# Mutating an antibody Fv against a Paenibacillus DUF1492 protein

The target was a DUF1492 domain-containing protein from Paenibacillus, possibly a single domain of it.

Target sequence: MYSQMEDIGQDTMFDVDNRLIICKLLEGLSSSVGREILLKLYIKDQKEAEVARELNISQQAVNRWKNKMLKELSQMLRSAN

Starting Fv, numbered sequentially along each chain: VH: EVQLVESGGGLVQPGGSLRLSCAASGYTFTDSPINWVRQAPGKGLEWVGWIVTFNGEATYAADFKRRFTFSLDTSKSTAYLQMNSLRAEDTAVYYCAKKSRPYGSYIGGLDVWGQGTLVTVSS VL: DIQLTQSPSSLSASVGDRVTITCSASQDIYKGLNWYQQKPGKAPKVLIYFANNLQSGVPSRFSGSGSGTDFTLTISSLQPEDFATYYCQQDNDFPYTFGQGTKVEIK

Predicted starting complex, target first:
């Protein structure tokens, strides 16, 4: 899991300062459900199973969206330099 | 009351340019992207693209990327669509639209629309 | 790009009929599909979001179902005010796209 986050930041990846950065970047993501999943996981600190129940999608889908959106964020950060 | 109001449409010759405005009110402008959607007479809806009002980052559908540019004036809570090298097929009603985002959710459709502004490209 | 194909392109029905409109996506969009109603001269109005959630203020005769690639909008008992064109729309990936529309005419 941490290997997909290495391009965004270091160590704990989602400490308080990183939440502010993620909040600013969420608006640019390509998927409405993807943004919602990242909001719930990293801003609201929900677990993947809880997010899956709330959205009425599988936990596997939550994990796939999470990983896709984290990759998209990583690409945005490299482009913004 | 949350409102979007388009303006700036009109008659323009092929190859010409036109700038549309989308004036927003009743909410914090930087909280929600502004989408541009067009509809040619008698035809369906077509997403032109959107601009993230927080940071100005724009995404365009491929057919518009070279000729259309989105921009913002956050001090006026206004988004702009600059259209260049206009063609007859660009004749349409142009809408701006956004999600109202109840409870901060990103889930939802485009539920706030302006009334549209007509662009006619004709020689 | 994700193509959305609606069926039928148009239909005529009587007041009280059950009407179904389908939307097929060219790839898996999970539940990332919204339904809009548009009446002549008006901006579109959201009916259903995230495949099956009823927008606030929309009559309960409207419902949505489906996930993945195949979605349905249902009007359980057609009313005169339901004469309109209906569009599906995906917000799962850029560019966002609409179906071509389904025109519903009252006999």
């Amino acid at each position: 899991m941490y290997s997909q986050m290495e391009d965004i930041g270091q160590d704990t990846m989602f400490d308080v300062d990183n939440r502010l950065i993620i909040c600013k970047l969420l608006e640019g993501l390509s998927s409405s459900v993807g943004r919602e999943i990242l909001l719930k996981l990293y801003i609201k600190d929900q677990k993947e199973a809880e997010v899956a129940r709330e959205l009425n999608i599988s936990q596997q889908a939550v994990n796939r969206w999470k990983n896709k959106m984290l990759k998209e964020l990583s690409q945005m950060l490299r482009s913004a330099n | 009351e949350v409102q979007l109001v388009e303006s700036g449409g009109g008659l323009v010759q092929p190859g010409g340019s036109l700038r549309l405005s989308c004036a927003a009110s009743g909410y914090t402008f930087t909280d929600s992207p502004i989408n541009w959607v067009r509809q040619a007479p008698g035809k369906g809806l077509e997403w032109v693209g959107w601009i993230v009002t927080f940071n100005g980052e724009a995404t365009y559908a491929a057919d518009f990327k070279r000729r259309f540019t989105f921009s913002l004036d956050t001090s006026k809570s206004t988004a702009y669509l600059q259209m260049n090298s206009l063609r007859a097929e660009d004749t349409a009603v142009y809408y701006c639209a956004k999600k109202s985002r109840p409870y901060g959710s990103y889930i939802g459709g485009l539920d706030v629309w302006g009334q549209g502004t007509l662009v006619t490209v004709s020689s | 790009d994700i193509q959305l194909t609606q069926s039928p392109s148009s239909l005529s029905a009587s007041v009280g009929d059950r009407v179904t409109i389908t939307c097929s996506a060219s790839q898996d969009i999970y539940k990332g599909l919204n339904w809009y109603q548009q009446k002549p001269g008006k901006a579109p109005k959201v009916l259903i979001y995230f495949a099956n959630n009823l927008q606030s203020g929309v009559p309960s005769r409207f419902s949505g179902s489906g996930s993945g690639t195949d979605f349905t909008l249902t009007i359980s008992s057609l009313q005169p005010e339901d004469f309109a064109t209906y569009y599906c729309q995906q917000d799962n990936d850029f560019p966002y796209t609409f179906g071509q529309g389904t025109k519903v005419e009252i006999k």

All structures and binding effects here are model predictions, and experiments might show otherwise.

Variant 1. With VH E57T, the Fv was expected to bind about as well as the starting design, which remained the current lead. Glu57 in CDR-H2 had only grazed target Gly28, and threonine made no lasting contact, so little seemed to be at stake.

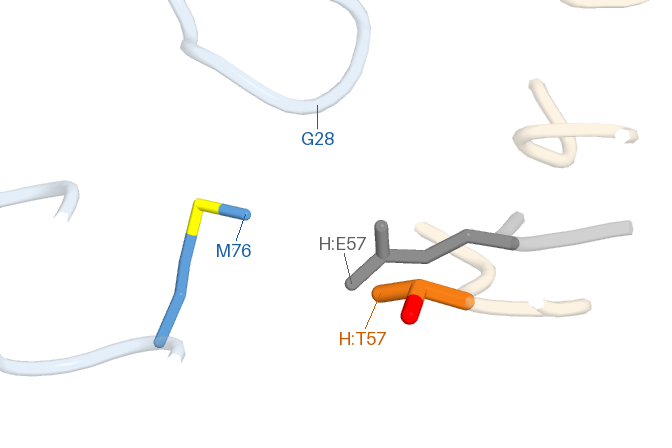
VH E57T near target Gly28 and Met76, with the old side chain gray, the new one orange and target residues blue. These views use one predicted model apiece and draw its polar contacts as dashes; the discussion ignores those that don't recur across predictions.

Variant 2. VH S105T left predicted binding essentially unchanged and was not kept. Serine and threonine both carry a hydroxyl, and either one hydrogen-bonded from CDR-H3 to target Glu36.

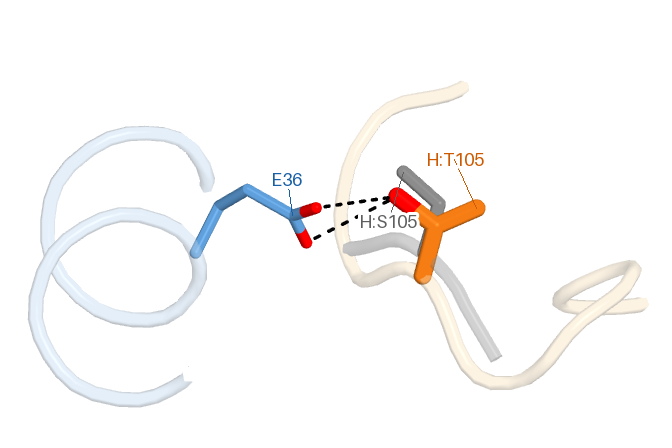
VH S105T beside target Glu36.

Variant 3. VL K31Y/D93K was expected to be a comparable binder and was not adopted. In CDR-L1, Tyr31 traded lysine's packing on target Ile57 for a hydrogen bond to target Asn56. In CDR-L3, reversing the charge of Asp93 removed its salt bridge to target Lys68 and hydrogen bond to target Ser30. Gains and losses may have offset each other.

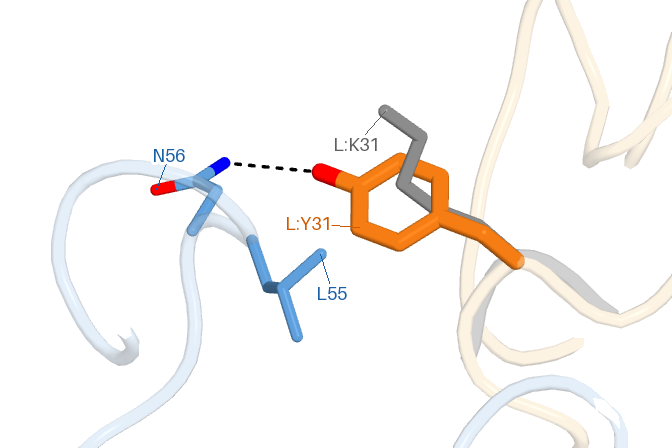
VL K31Y near target Leu55 and Asn56, with the old binder overlaid on the new pose.

Variant 4. Combining VH Y106P with VL Y96N made no real difference to predicted binding, so the current lead stayed. VH Tyr106 had lain against target Leu26, Arg35, Glu36 and Leu39; the compact proline still reached Arg35 and Leu39. VL Asn96 lost tyrosine's hydrogen bond to the target Ser30 backbone, while VH Lys99 gained a salt bridge to target Glu27.

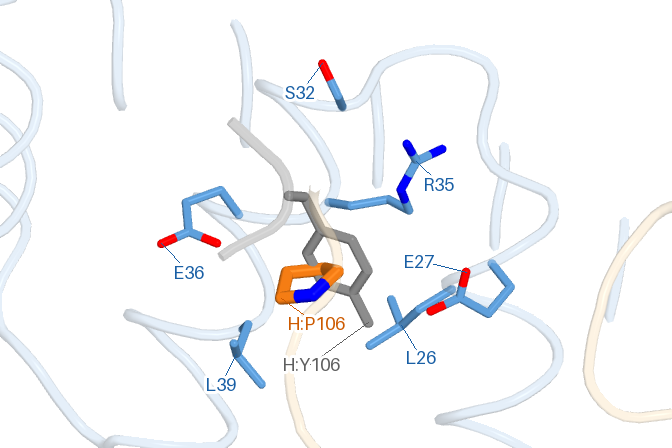
VH Y106P among target Leu26, Arg35, Glu36 and Leu39.

Variant 5. VL N92I was expected to be neither a stronger nor a weaker binder and was set aside. Isoleucine kept asparagine's contact with target Trp65, added packing on target Val33 and made a backbone hydrogen bond to target Ser31. The extra contacts brought no evident benefit.

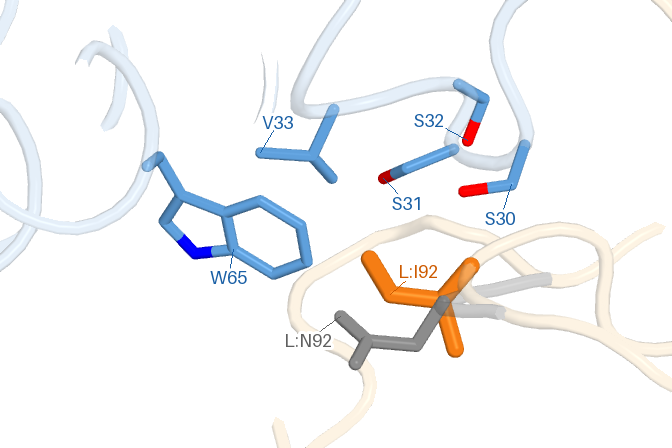
VL N92I beside target Ser31, Val33 and Trp65.

Variant 6. VH F54E with VL Y96T was expected to be a much weaker binder and was dropped. No reliable complex emerged, leaving the new contacts unknown. VH Phe54 had rested against target Lys24 and VL Tyr96 against target Ser30. Removing either ring, or both, could have been responsible.

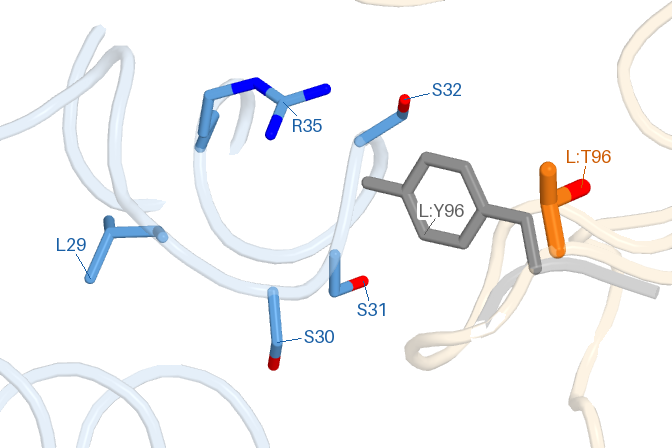
VL Y96T with target Ser30 and its neighbours Leu29, Ser31, Ser32 and Arg35.

Variant 7. A much weaker binder was predicted for VL Y30K, which was discarded. Again, the Fv could not be placed with confidence. Tyr30 had covered target Ala61 and Trp65 and hydrogen-bonded to target Arg64. Lysine probably suited this patch poorly, lacking a flat ring and bringing positive charge near an arginine.

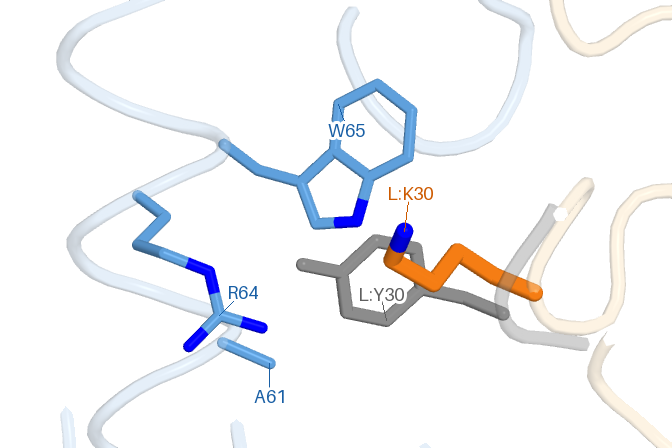
VL Y30K near target Ala61, Arg64 and Trp65.

Variant 8. Pairing VH A58P with VL N92F gave what was expected to be a weaker binder, and neither was kept. VH position 58 made no persistent contact before or after. VL Phe92 still met target Trp65 and made a backbone hydrogen bond to target Ser31, but VH Ile107 lost its packing on target Val33. Either the bulky ring or the proline's backbone restraint might have disturbed the fit.

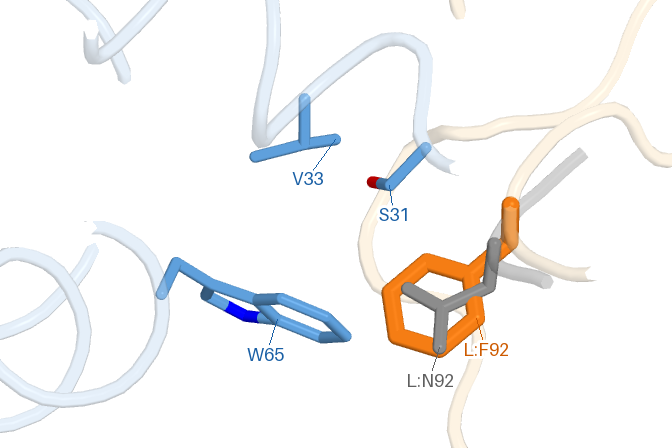
VL N92F beside target Ser31, Val33 and Trp65.

Variant 9. On its own, VL Y96N was expected to be a weaker binder than the current lead and was rejected. The shorter asparagine only brushed target Ser30, giving up tyrosine's packing and hydrogen bond, and VL Asp93 also lost its bond to that serine. Since the same mutation was tolerated in variant 4, VH Y106P had probably compensated there.

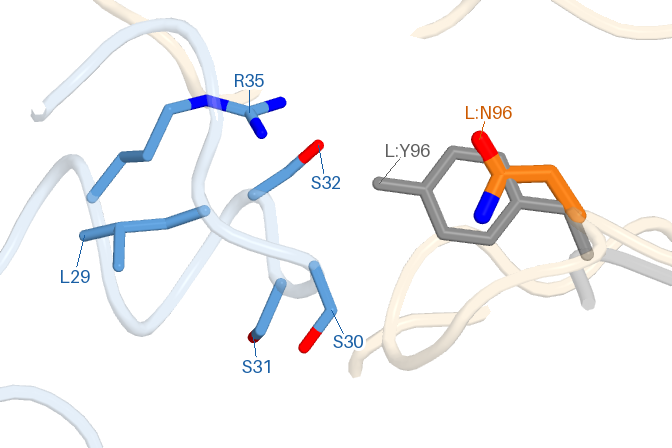
VL Y96N near target Leu29, Ser30, Ser31, Ser32 and Arg35.

Variant 10. VH D31S with VL N92L was also expected to be a weaker binder and was not carried forward. VH position 31 skimmed target Glu27 either way. VL Leu92 contacted target Ser31 and Trp65, but VL Tyr30 lost target Ala61 and Arg64, and VL Lys31 lost target Ile57. Loosening of CDR-L1 may have contributed, though neither mutation was tested alone.

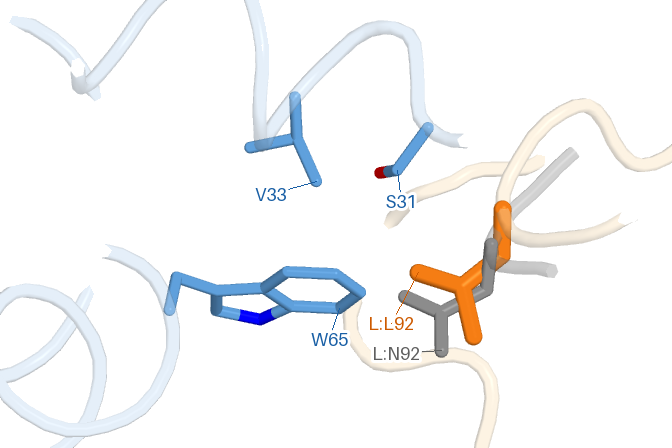
VL N92L beside target Ser31, Val33 and Trp65.

Variant 11. Predictions pointed to a weaker binder for VH W50H with VL F94Q, so the current lead stood. VH His50 lost tryptophan's light contacts with target Glu27, Leu29 and Arg35. VL Gln94 kept phenylalanine's contact with target Ser30 but not Leu29, and the Fv shifted. Smaller, more polar side chains may have left that leucine poorly covered.

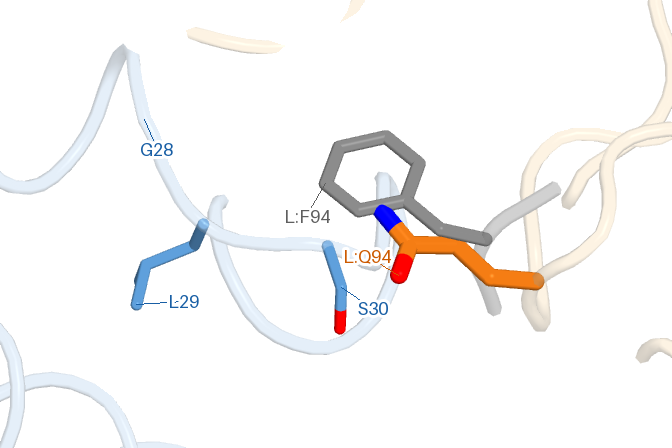
VL F94Q near target Gly28, Leu29 and Ser30.

Variant 12. VH S100Q/P102L was expected to be a stronger binder and became the current lead. Neither CDR-H3 position held a stable target contact, before or after. Nearby, VH Lys99 exchanged a hydrogen bond to target Ser32 and an unfavorable approach to target Arg35 for a salt bridge with target Glu27. The VH Gly104 backbone also bonded to target Lys44. The pair probably acted by reshaping the loop, though their separate shares were unknown.

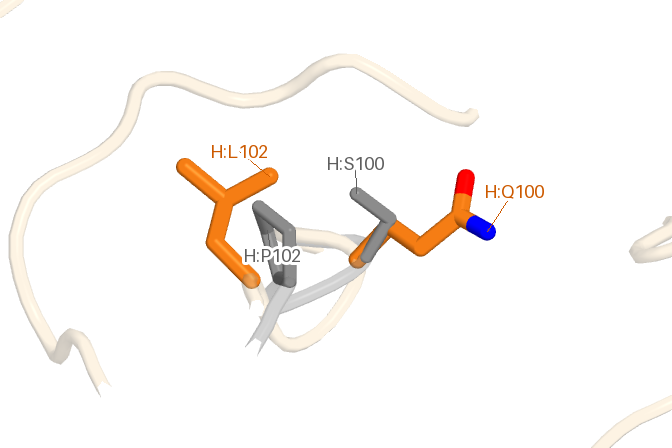
VH S100Q/P102L, with the old binder overlaid on the new pose and no target residue close enough to draw.

Variant 13. Added to the new lead, VH P33Y was expected to give a much weaker binder and was discarded. Tyrosine kept proline's packing on target Glu27 and added a hydrogen bond. However, the Fv moved, and its CDR-H1 residues Thr30 and Asp31 lost a hydrogen bond and a salt bridge to target Lys24. The larger ring probably did not fit the existing arrangement.

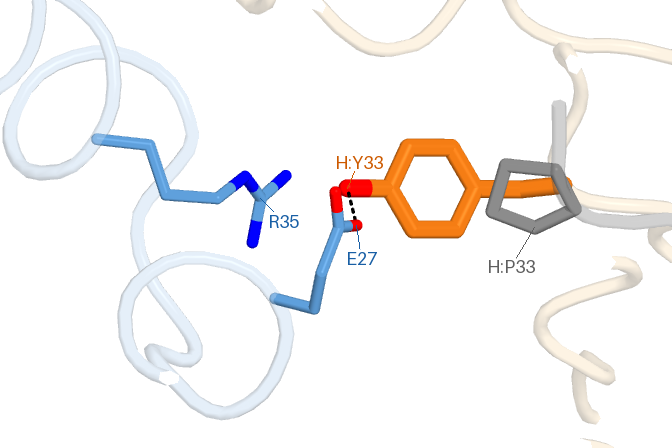
VH P33Y near target Glu27 and Arg35, with the old binder overlaid on the new pose.

Variant 14. VH Y106V was expected to be a stronger binder and took over as the current lead. Valine retained packing on target Leu26, Arg35 and Leu39 while giving up tyrosine's contacts with target Cys23, Glu27 and Glu36. VH Trp50 now packed on target Leu29, VH Ile107 on target Ser32, and VL Tyr30 on target Val33. A compact hydrophobic residue may have let the surrounding loops settle closer, consistent with proline's apparent benefit in variant 4.

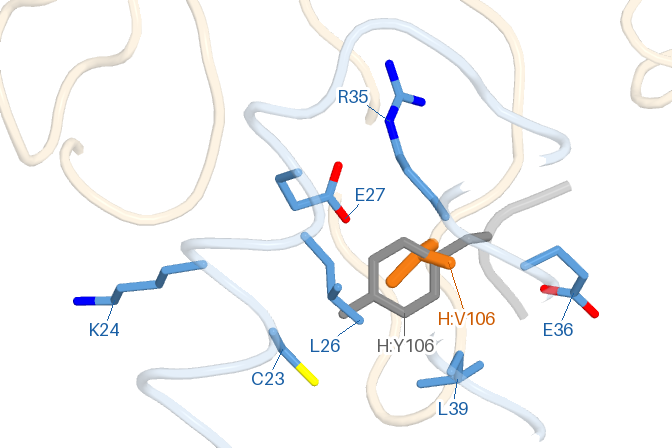
VH Y106V among target Leu26, Arg35 and Leu39, with Cys23, Glu27 and Glu36 also shown.

Variant 15. VH P33W with VL F50W was expected to be a much weaker binder and was not kept. VH Trp33 spread over target Lys24, Glu27 and Gly28, but the salt bridge from VH Lys99 to target Glu27 disappeared. In CDR-L2, Trp50 only skirted target Ser32, Val33 and Glu36, where phenylalanine had packed. Crowding at VH position 33 would fit variant 13, although either mutation could have contributed.

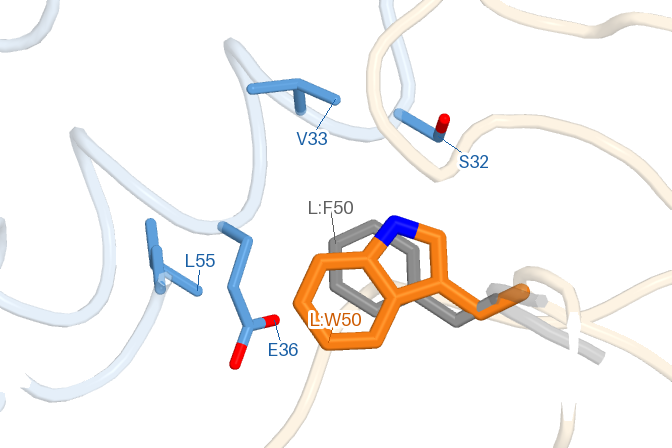
VL F50W near target Ser32, Val33, Glu36 and Leu55.

The best design was variant 14, carrying VH S100Q/P102L/Y106V. It had a confidently modelled interface and was expected to be a much stronger binder than the starting Fv.

Final sequence: VH: EVQLVESGGGLVQPGGSLRLSCAASGYTFTDSPINWVRQAPGKGLEWVGWIVTFNGEATYAADFKRRFTFSLDTSKSTAYLQMNSLRAEDTAVYYCAKKQRLYGSVIGGLDVWGQGTLVTVSS VL: DIQLTQSPSSLSASVGDRVTITCSASQDIYKGLNWYQQKPGKAPKVLIYFANNLQSGVPSRFSGSGSGTDFTLTISSLQPEDFATYYCQQDNDFPYTFGQGTKVEIK

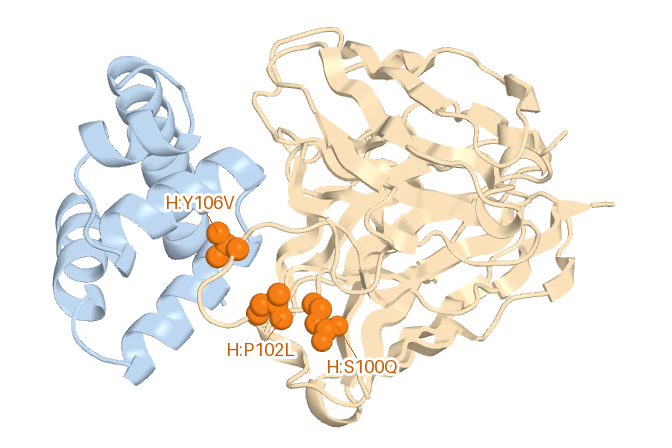
The final complex, with the target pale blue, the binder pale orange and side chains that differ from the start as orange spheres.

For this target, the predictions favored a compact hydrophobic residue at VH 106 against target Leu26, Arg35 and Leu39, with Gln100 and Leu102 together in the same loop. The favored interface paired VH Lys99 with target Glu27 and VH Asp31 with target Lys24. It needed tyrosine at VL 30, against target Trp65, and preferred it at VL 96, against target Ser30, while VL Asp91 and Asn92 hydrogen-bonded to target Ser32 and Ser31. Less certainly, since they were changed only in pairs, the predictions supported keeping the aromatics at VH 50 and 54 and VL 50 and 94. They argued against large rings in place of VH Pro33, lysine at VL 30 and small polar residues at VL 96, and showed no advantage for hydrophobic residues at VL 92.